The target is a cupin domain protein from Pseudomonadota, and the sequence shown may be just one domain of it.

Target sequence: MSSNAVHRDPDAIEEEVVEVSGQHRARYQMLFSADRTKTDSLTCGIAIVRPGEPLPLHRHAHAEVYFALAGAALVTVDGKDHELAEGQAIFIPGNLEHAVHAETEARLFFAFAADSYQEVRYVYLDDD

The site spans strand residues, including Leu74, Thr76, Glu83 and His101, and loop residues, including Pro51, Gly52, Pro54 and Pro56. The binder is a 112-residue nanobody, numbered sequentially along its chain rather than by an antibody scheme.

Starting binder: EVQLVESGGGLVQAGGSLRLSCVASGITISNDHMAWYRQPPGNERDWVATIIHSRTWYADSVKGRFTVSRDNAKNTLYLQMNSLEPEDTATYYCWDFTRLIWGQGTLVTVSS

Computed backbone of the complex, before any changes:
């Protein structure tokens, strides 16, 4: 349980890339996650979505929020496309499949009700 | 067995055209998010084009020259490549990023 405010500046946070078997899955800057910051209850970061580097279709039990900080994105949820313009937000219910694509670089704040990112189990289509 | 198989590559002179095909088997791709990538000799794979339902996006280097499309009845993704340049020489891959499946690639060589 955190007893102090934790202040983060994205300009000082290195980008992280998740790859599995040479396939790009995500690029992000982690703002708050209990394994990296002295925080709890919320895991938050900035997803960086570039043309050709989509967030592939996946699901997880935690609901998720995106807020477009810069650029615009196409967010597909449960097979339906949503245009997320700069300054807009979308709530994604838990266990609904979703993906994100951007025509130009987009930066999306994301949040989970979880202590750390490691608690969010990603399930991709064709993970057997 | 689930497969994506590209075809239509070959040797073409600069200024020419080719149409690449990516035929899916073992899955139906009509609602999948699909893309084309290319890997020039000695370089990393570069994104070329994406199609999601009826929406399409293109890398700046190919915009106006290449067109991605699909034929749901044939379970096939296409890449129409016009006004080809030597810099387009690469192995072209289709990718189903809904299912995380790559094709095996088809070589395109553009001669000057």

All structures and outcomes here come from computation, not from experiment. Each round makes one change to the current lead, initially the starting binder.

## Round 1: W57A

Carrying W57A, the binder is predicted to interact more weakly than the current lead. In CDR2, Trp57 rests against the target's Leu74, His101 and Glu103. The alanine variant cannot be placed reliably, plausibly because a methyl group leaves that surface uncovered.

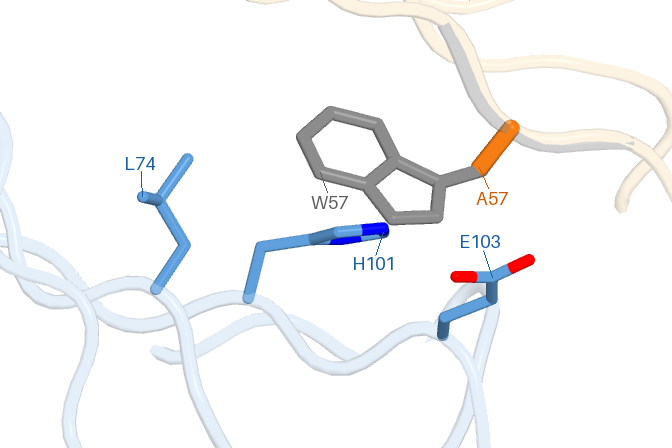
W57A, overlaid on the earlier design's pose, with the old side chain gray, the new one orange and the target's Leu74, His101 and Glu103 blue. These views use one predicted model apiece and draw its polar contacts as dashes; a bond that most other predictions lack is treated as absent in the text.

## Round 2: T98V

Relative to the current lead, T98V makes the predicted interaction weaker. Thr98 in CDR3 lies against the target's Leu57. Valine is similar in shape but lacks the hydroxyl, and the variant's pose is uncertain. The contacts do not explain the loss.

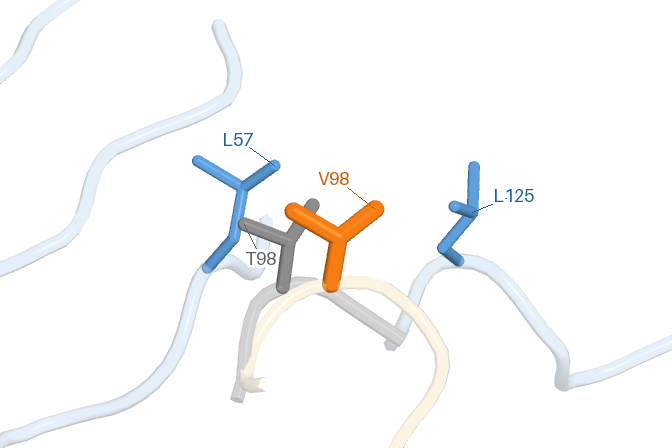
T98V with the target's Leu57 and Leu125.

## Round 3: H33I

The binder with H33I is a weaker predicted hit than the current lead. His33 in CDR1 touches the target's Thr76. No dependable pose emerges with isoleucine, which may be a poor substitute for a flat, polar ring beside threonine.

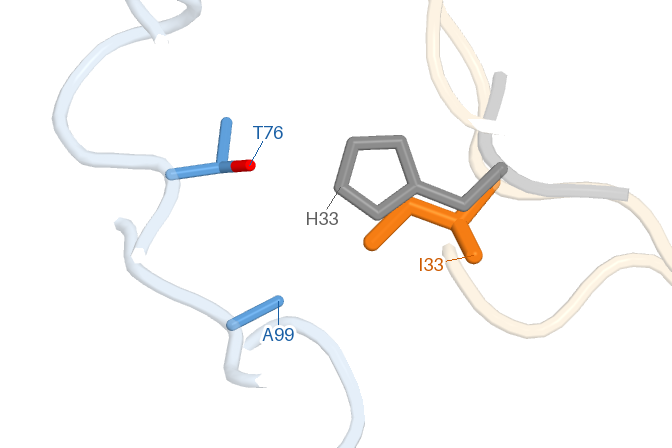
H33I with the target's Thr76 and Ala99.

## Round 4: H53E

The H53E variant loses predicted affinity. His53 in CDR2 only grazes the target's Asp81. Glutamate would bring a negative charge near that carboxylate, so repulsion is a reasonable guess, though the variant's placement is too uncertain to show it.

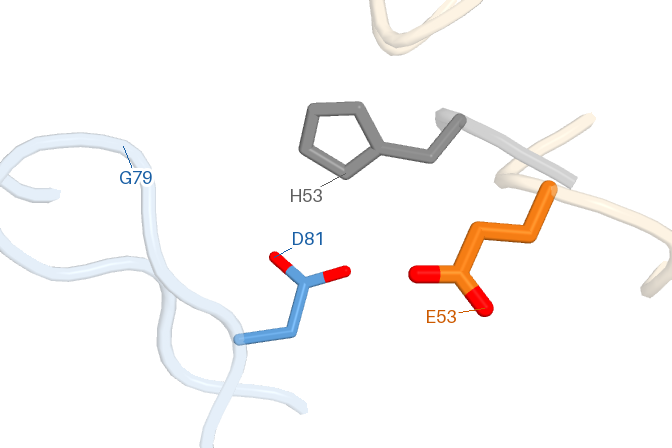
H53E with the target's Gly79 and Asp81.

## Round 5: I52R

With I52R, the model suggests a poorer binder than the current lead. Ile52 in CDR2 sits against the target's Leu74 and His101. Arginine yields no trustworthy pose, and is probably too long and charged for this spot. The starting binder remains the lead.

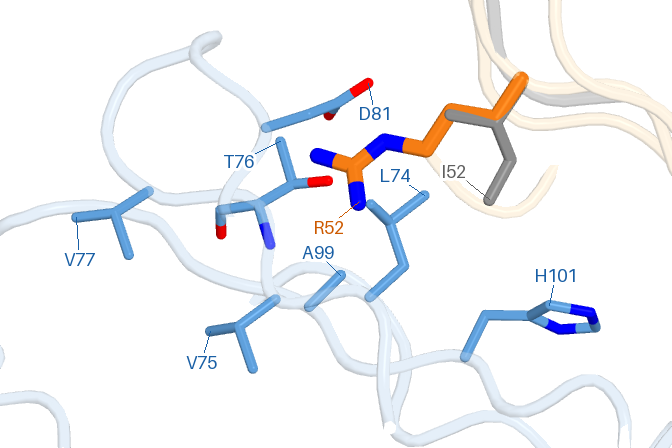
I52R, overlaid on the earlier design's pose, among target residues including Leu74, Thr76, Asp81 and His101.

## Round 6: W57F

Carrying W57F, the binder forms a far stronger predicted interaction than the current lead. Phenylalanine meets the same target residues as tryptophan: Leu74, His101 and Glu103. Contacts alone therefore do not explain the gain, but the smaller ring may fit more comfortably while still covering the surface. W57F is carried forward.

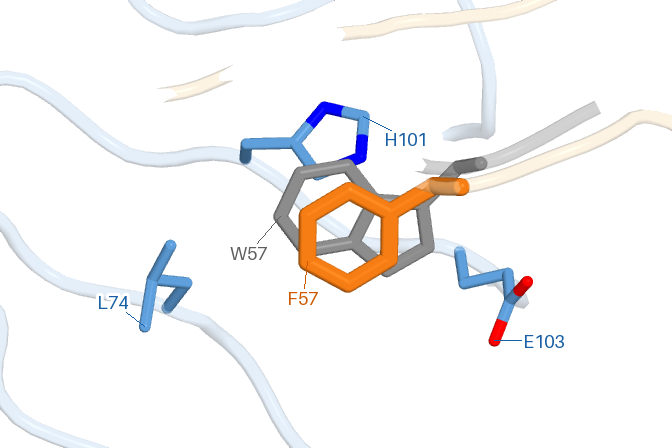
W57F with the target's Leu74, His101 and Glu103.

## Round 7: R55A

Relative to the current lead, R55A makes the computed interaction far weaker. Arg55 in CDR2 forms a salt bridge with the target's Glu83, and the alanine variant has no reliable pose. Alanine removes both charge and bulk, so this round cannot tell us which matters.

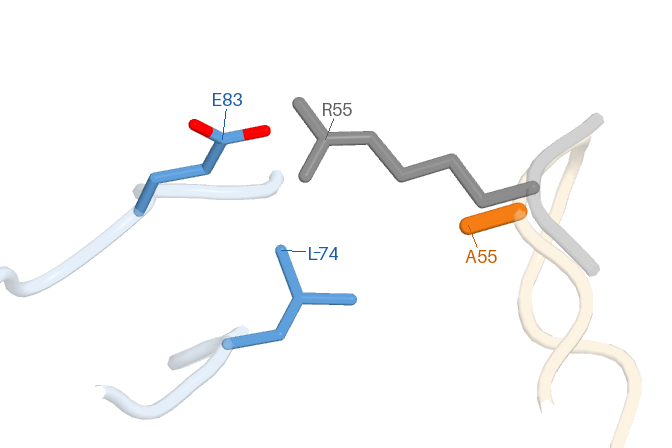
R55A with the target's Leu74 and Glu83.

## Round 8: R55F

The binder with R55F is a stronger predicted hit than the current lead. The salt bridge gives way to a ring lying against the target's Leu74, Asp81 and Glu83. Elsewhere, the binder's Trp47 gains contact with Glu103, and its His53 with Asp81. Taken with the alanine result, this suggests that covering the surface matters more than supplying a charge. R55F joins the lead.

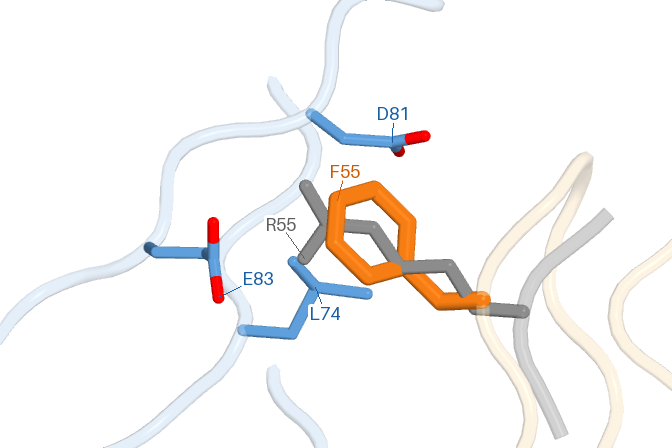
R55F with the target's Leu74, Asp81 and Glu83.

## Round 9: F97N

The F97N variant roughly keeps its predicted affinity. Phe97 in CDR3 leans on the target's Pro54. Asparagine retains that contact, reaches Pro56 and hydrogen-bonds to His101. However, the binder's Trp47 loses contact with Glu103, its Trp95 leaves Pro54, and its Trp102 loses a hydrogen bond to Gln23. Gains and losses may cancel, and the lead keeps Phe97.

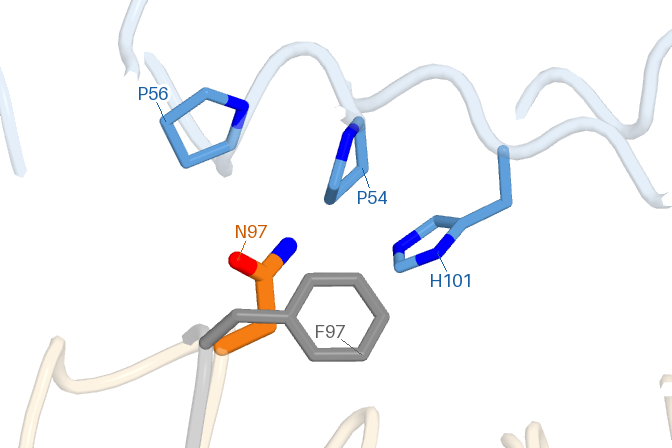
F97N with the target's Pro54, Pro56 and His101.

## Round 10: I52V

With I52V, the model suggests a better binder than the current lead. Valine, one carbon smaller, still touches the target's Leu74 and His101, but the neighbors rearrange. The binder's His33 now contacts and hydrogen-bonds to His101, and its Trp95 reaches Gln23. Meanwhile its Trp47 and Thr50 leave His101, and Trp47 also leaves Glu103. The smaller side chain may let His33 settle against the target's histidine. I52V is kept.

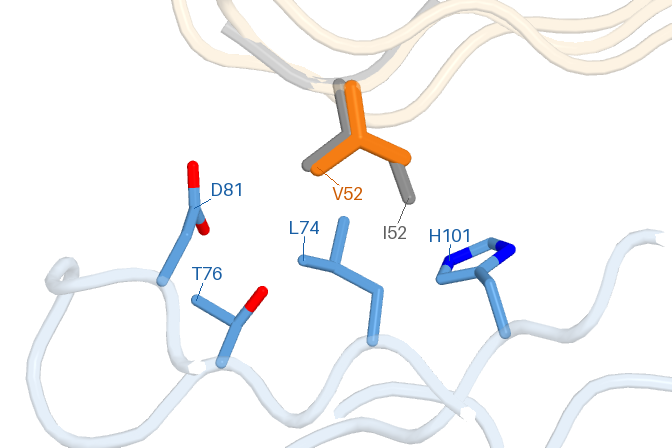
I52V with the target's Leu74, Thr76, Asp81 and His101.

## Round 11: Y58F

Carrying Y58F, the binder forms a predicted interaction that about matches that of the current lead. This CDR2 residue has a backbone hydrogen bond to the target's Glu103 both before and after, which probably explains why removing the side-chain hydroxyl matters little. Tyr58 stays.

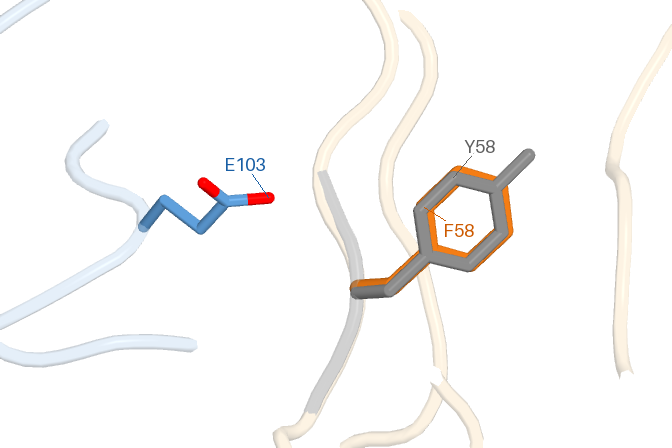
Y58F with the target's Glu103.

## Round 12: L100F

Relative to the current lead, L100F makes the predicted interaction stronger. Leu100 in CDR3 only brushes the target's Arg25, Pro56 and Asp126. Phenylalanine sits firmly against them and adds Tyr124. Proline, tyrosine and arginine all pair well with aromatic rings, and the larger side chain appears to fill space that leucine leaves open. L100F enters the lead.

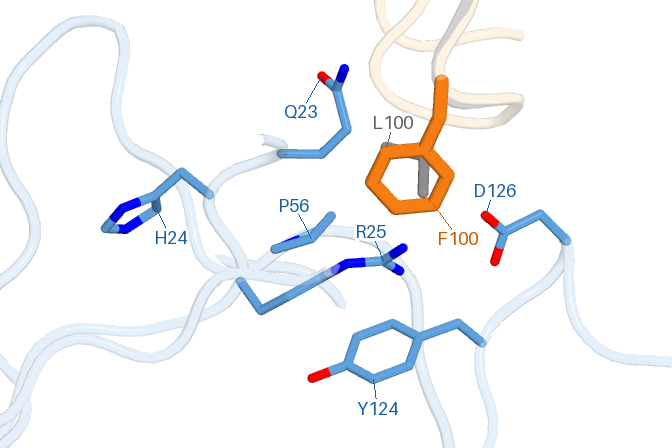
L100F among target residues including Arg25, Pro56, Tyr124 and Asp126.

## Round 13: F57Y

The binder with F57Y is a weaker predicted hit than the current lead. Tyrosine keeps the contacts with the target's Leu74, His101 and Glu103 and adds Ala102. An extra contact need not help: the hydroxyl may crowd the site or shed water without finding a partner. Phe57 stays.

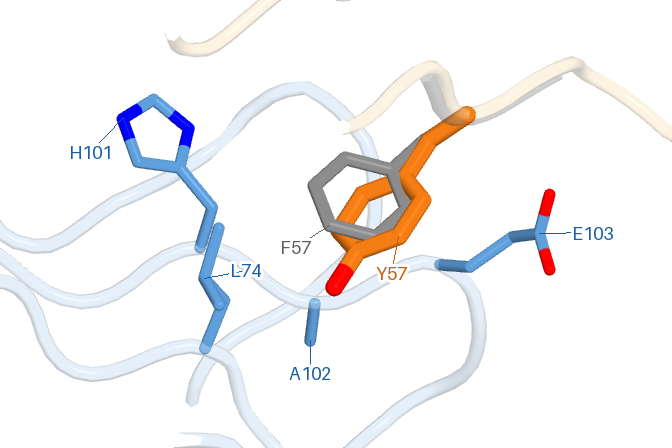
F57Y with the target's Leu74, His101, Ala102 and Glu103.

## Round 14: F97Y

The F97Y variant holds about the same predicted affinity. In the current lead, Phe97 touches the target's Pro54 and His101, and tyrosine does likewise. Together with the asparagine result, this points to a tolerant position. The change is not adopted.

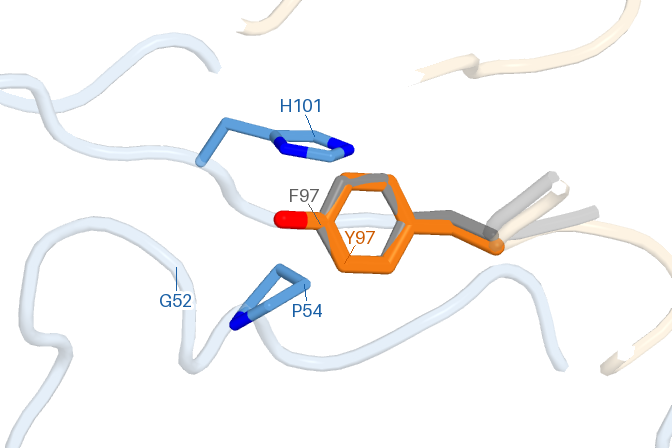
F97Y with the target's Gly52, Pro54 and His101.

## Round 15: F57I

With F57I, the model suggests a poorer binder than the current lead. Isoleucine keeps contact with the target's Glu103 but loses Leu74 and His101. Hydrophobicity alone seems insufficient, as a branched chain does not span the surface that the ring covers. Phe57 is retained.

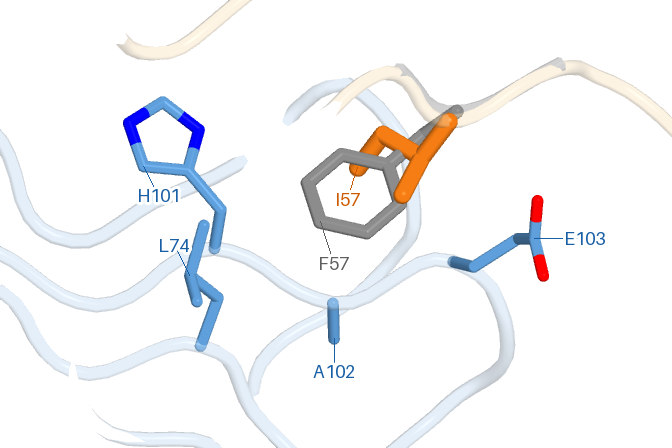
F57I with the target's Leu74, His101, Ala102 and Glu103.

## Round 16: F55W

Carrying F55W, the binder is predicted to interact about as strongly as the current lead. Both rings lie against the target's Leu74, Asp81 and Glu83. There seems to be room for tryptophan but no reward for its size, so Phe55 stays.

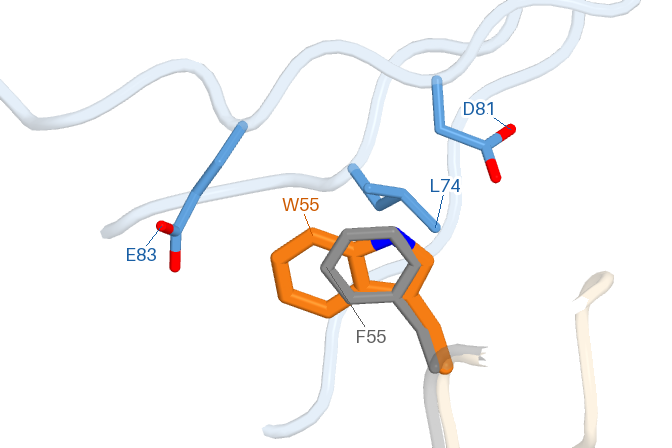
F55W with the target's Leu74, Asp81 and Glu83.

## The final design

The best design overall carries I52V+R55F+W57F+L100F. It is predicted to bind far better than the starting binder, and its interface is modelled with confidence.

Final binder: EVQLVESGGGLVQAGGSLRLSCVASGITISNDHMAWYRQPPGNERDWVATIVHSFTFYADSVKGRFTVSRDNAKNTLYLQMNSLEPEDTATYYCWDFTRFIWGQGTLVTVSS

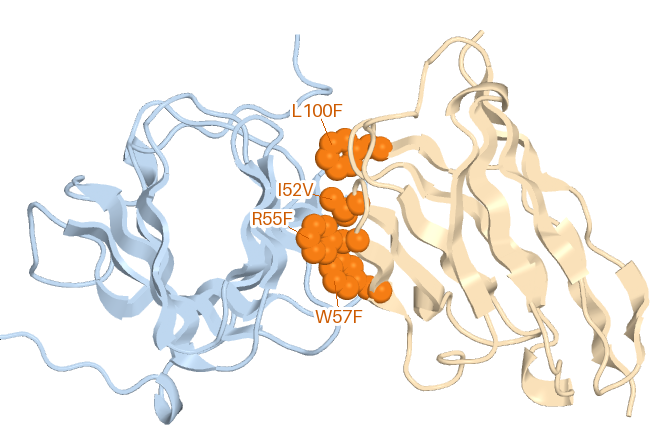
The whole final complex, with the target pale blue, the binder pale orange and the side chains that differ from the start as orange spheres.

## What the target wants

The predictions favor close, nonpolar coverage of the target's Leu74 and His101 by CDR2. Binder position 57 does best with phenylalanine; smaller aliphatic residues and larger rings both fall short. Position 52 prefers compact valine and disfavors arginine. At position 55, phenylalanine or tryptophan suits the surface over Leu74, Asp81 and Glu83, while alanine is costly. In CDR3, an aromatic ring at position 100 is favored against the target's Arg25, Pro56, Tyr124 and Asp126.

The predictions also favor keeping the binder's His33 and His53, which in the final model hydrogen-bond to the target's His101 and Asp81, respectively. They argue against isoleucine at 33, glutamate at 53 and valine in place of Thr98. Positions 58 and 97 tolerate the substitutions tried.

Framework residues complete the modelled interface, though no round tests them: the binder's Tyr37 hydrogen-bonds to the backbone of the target's Gly52, its Trp47 covers Pro51 and Gly52, and its Lys63 forms a salt bridge with Glu103. Overall, the predictions favor side chains sized to each patch over simply adding bulk, charge or contacts.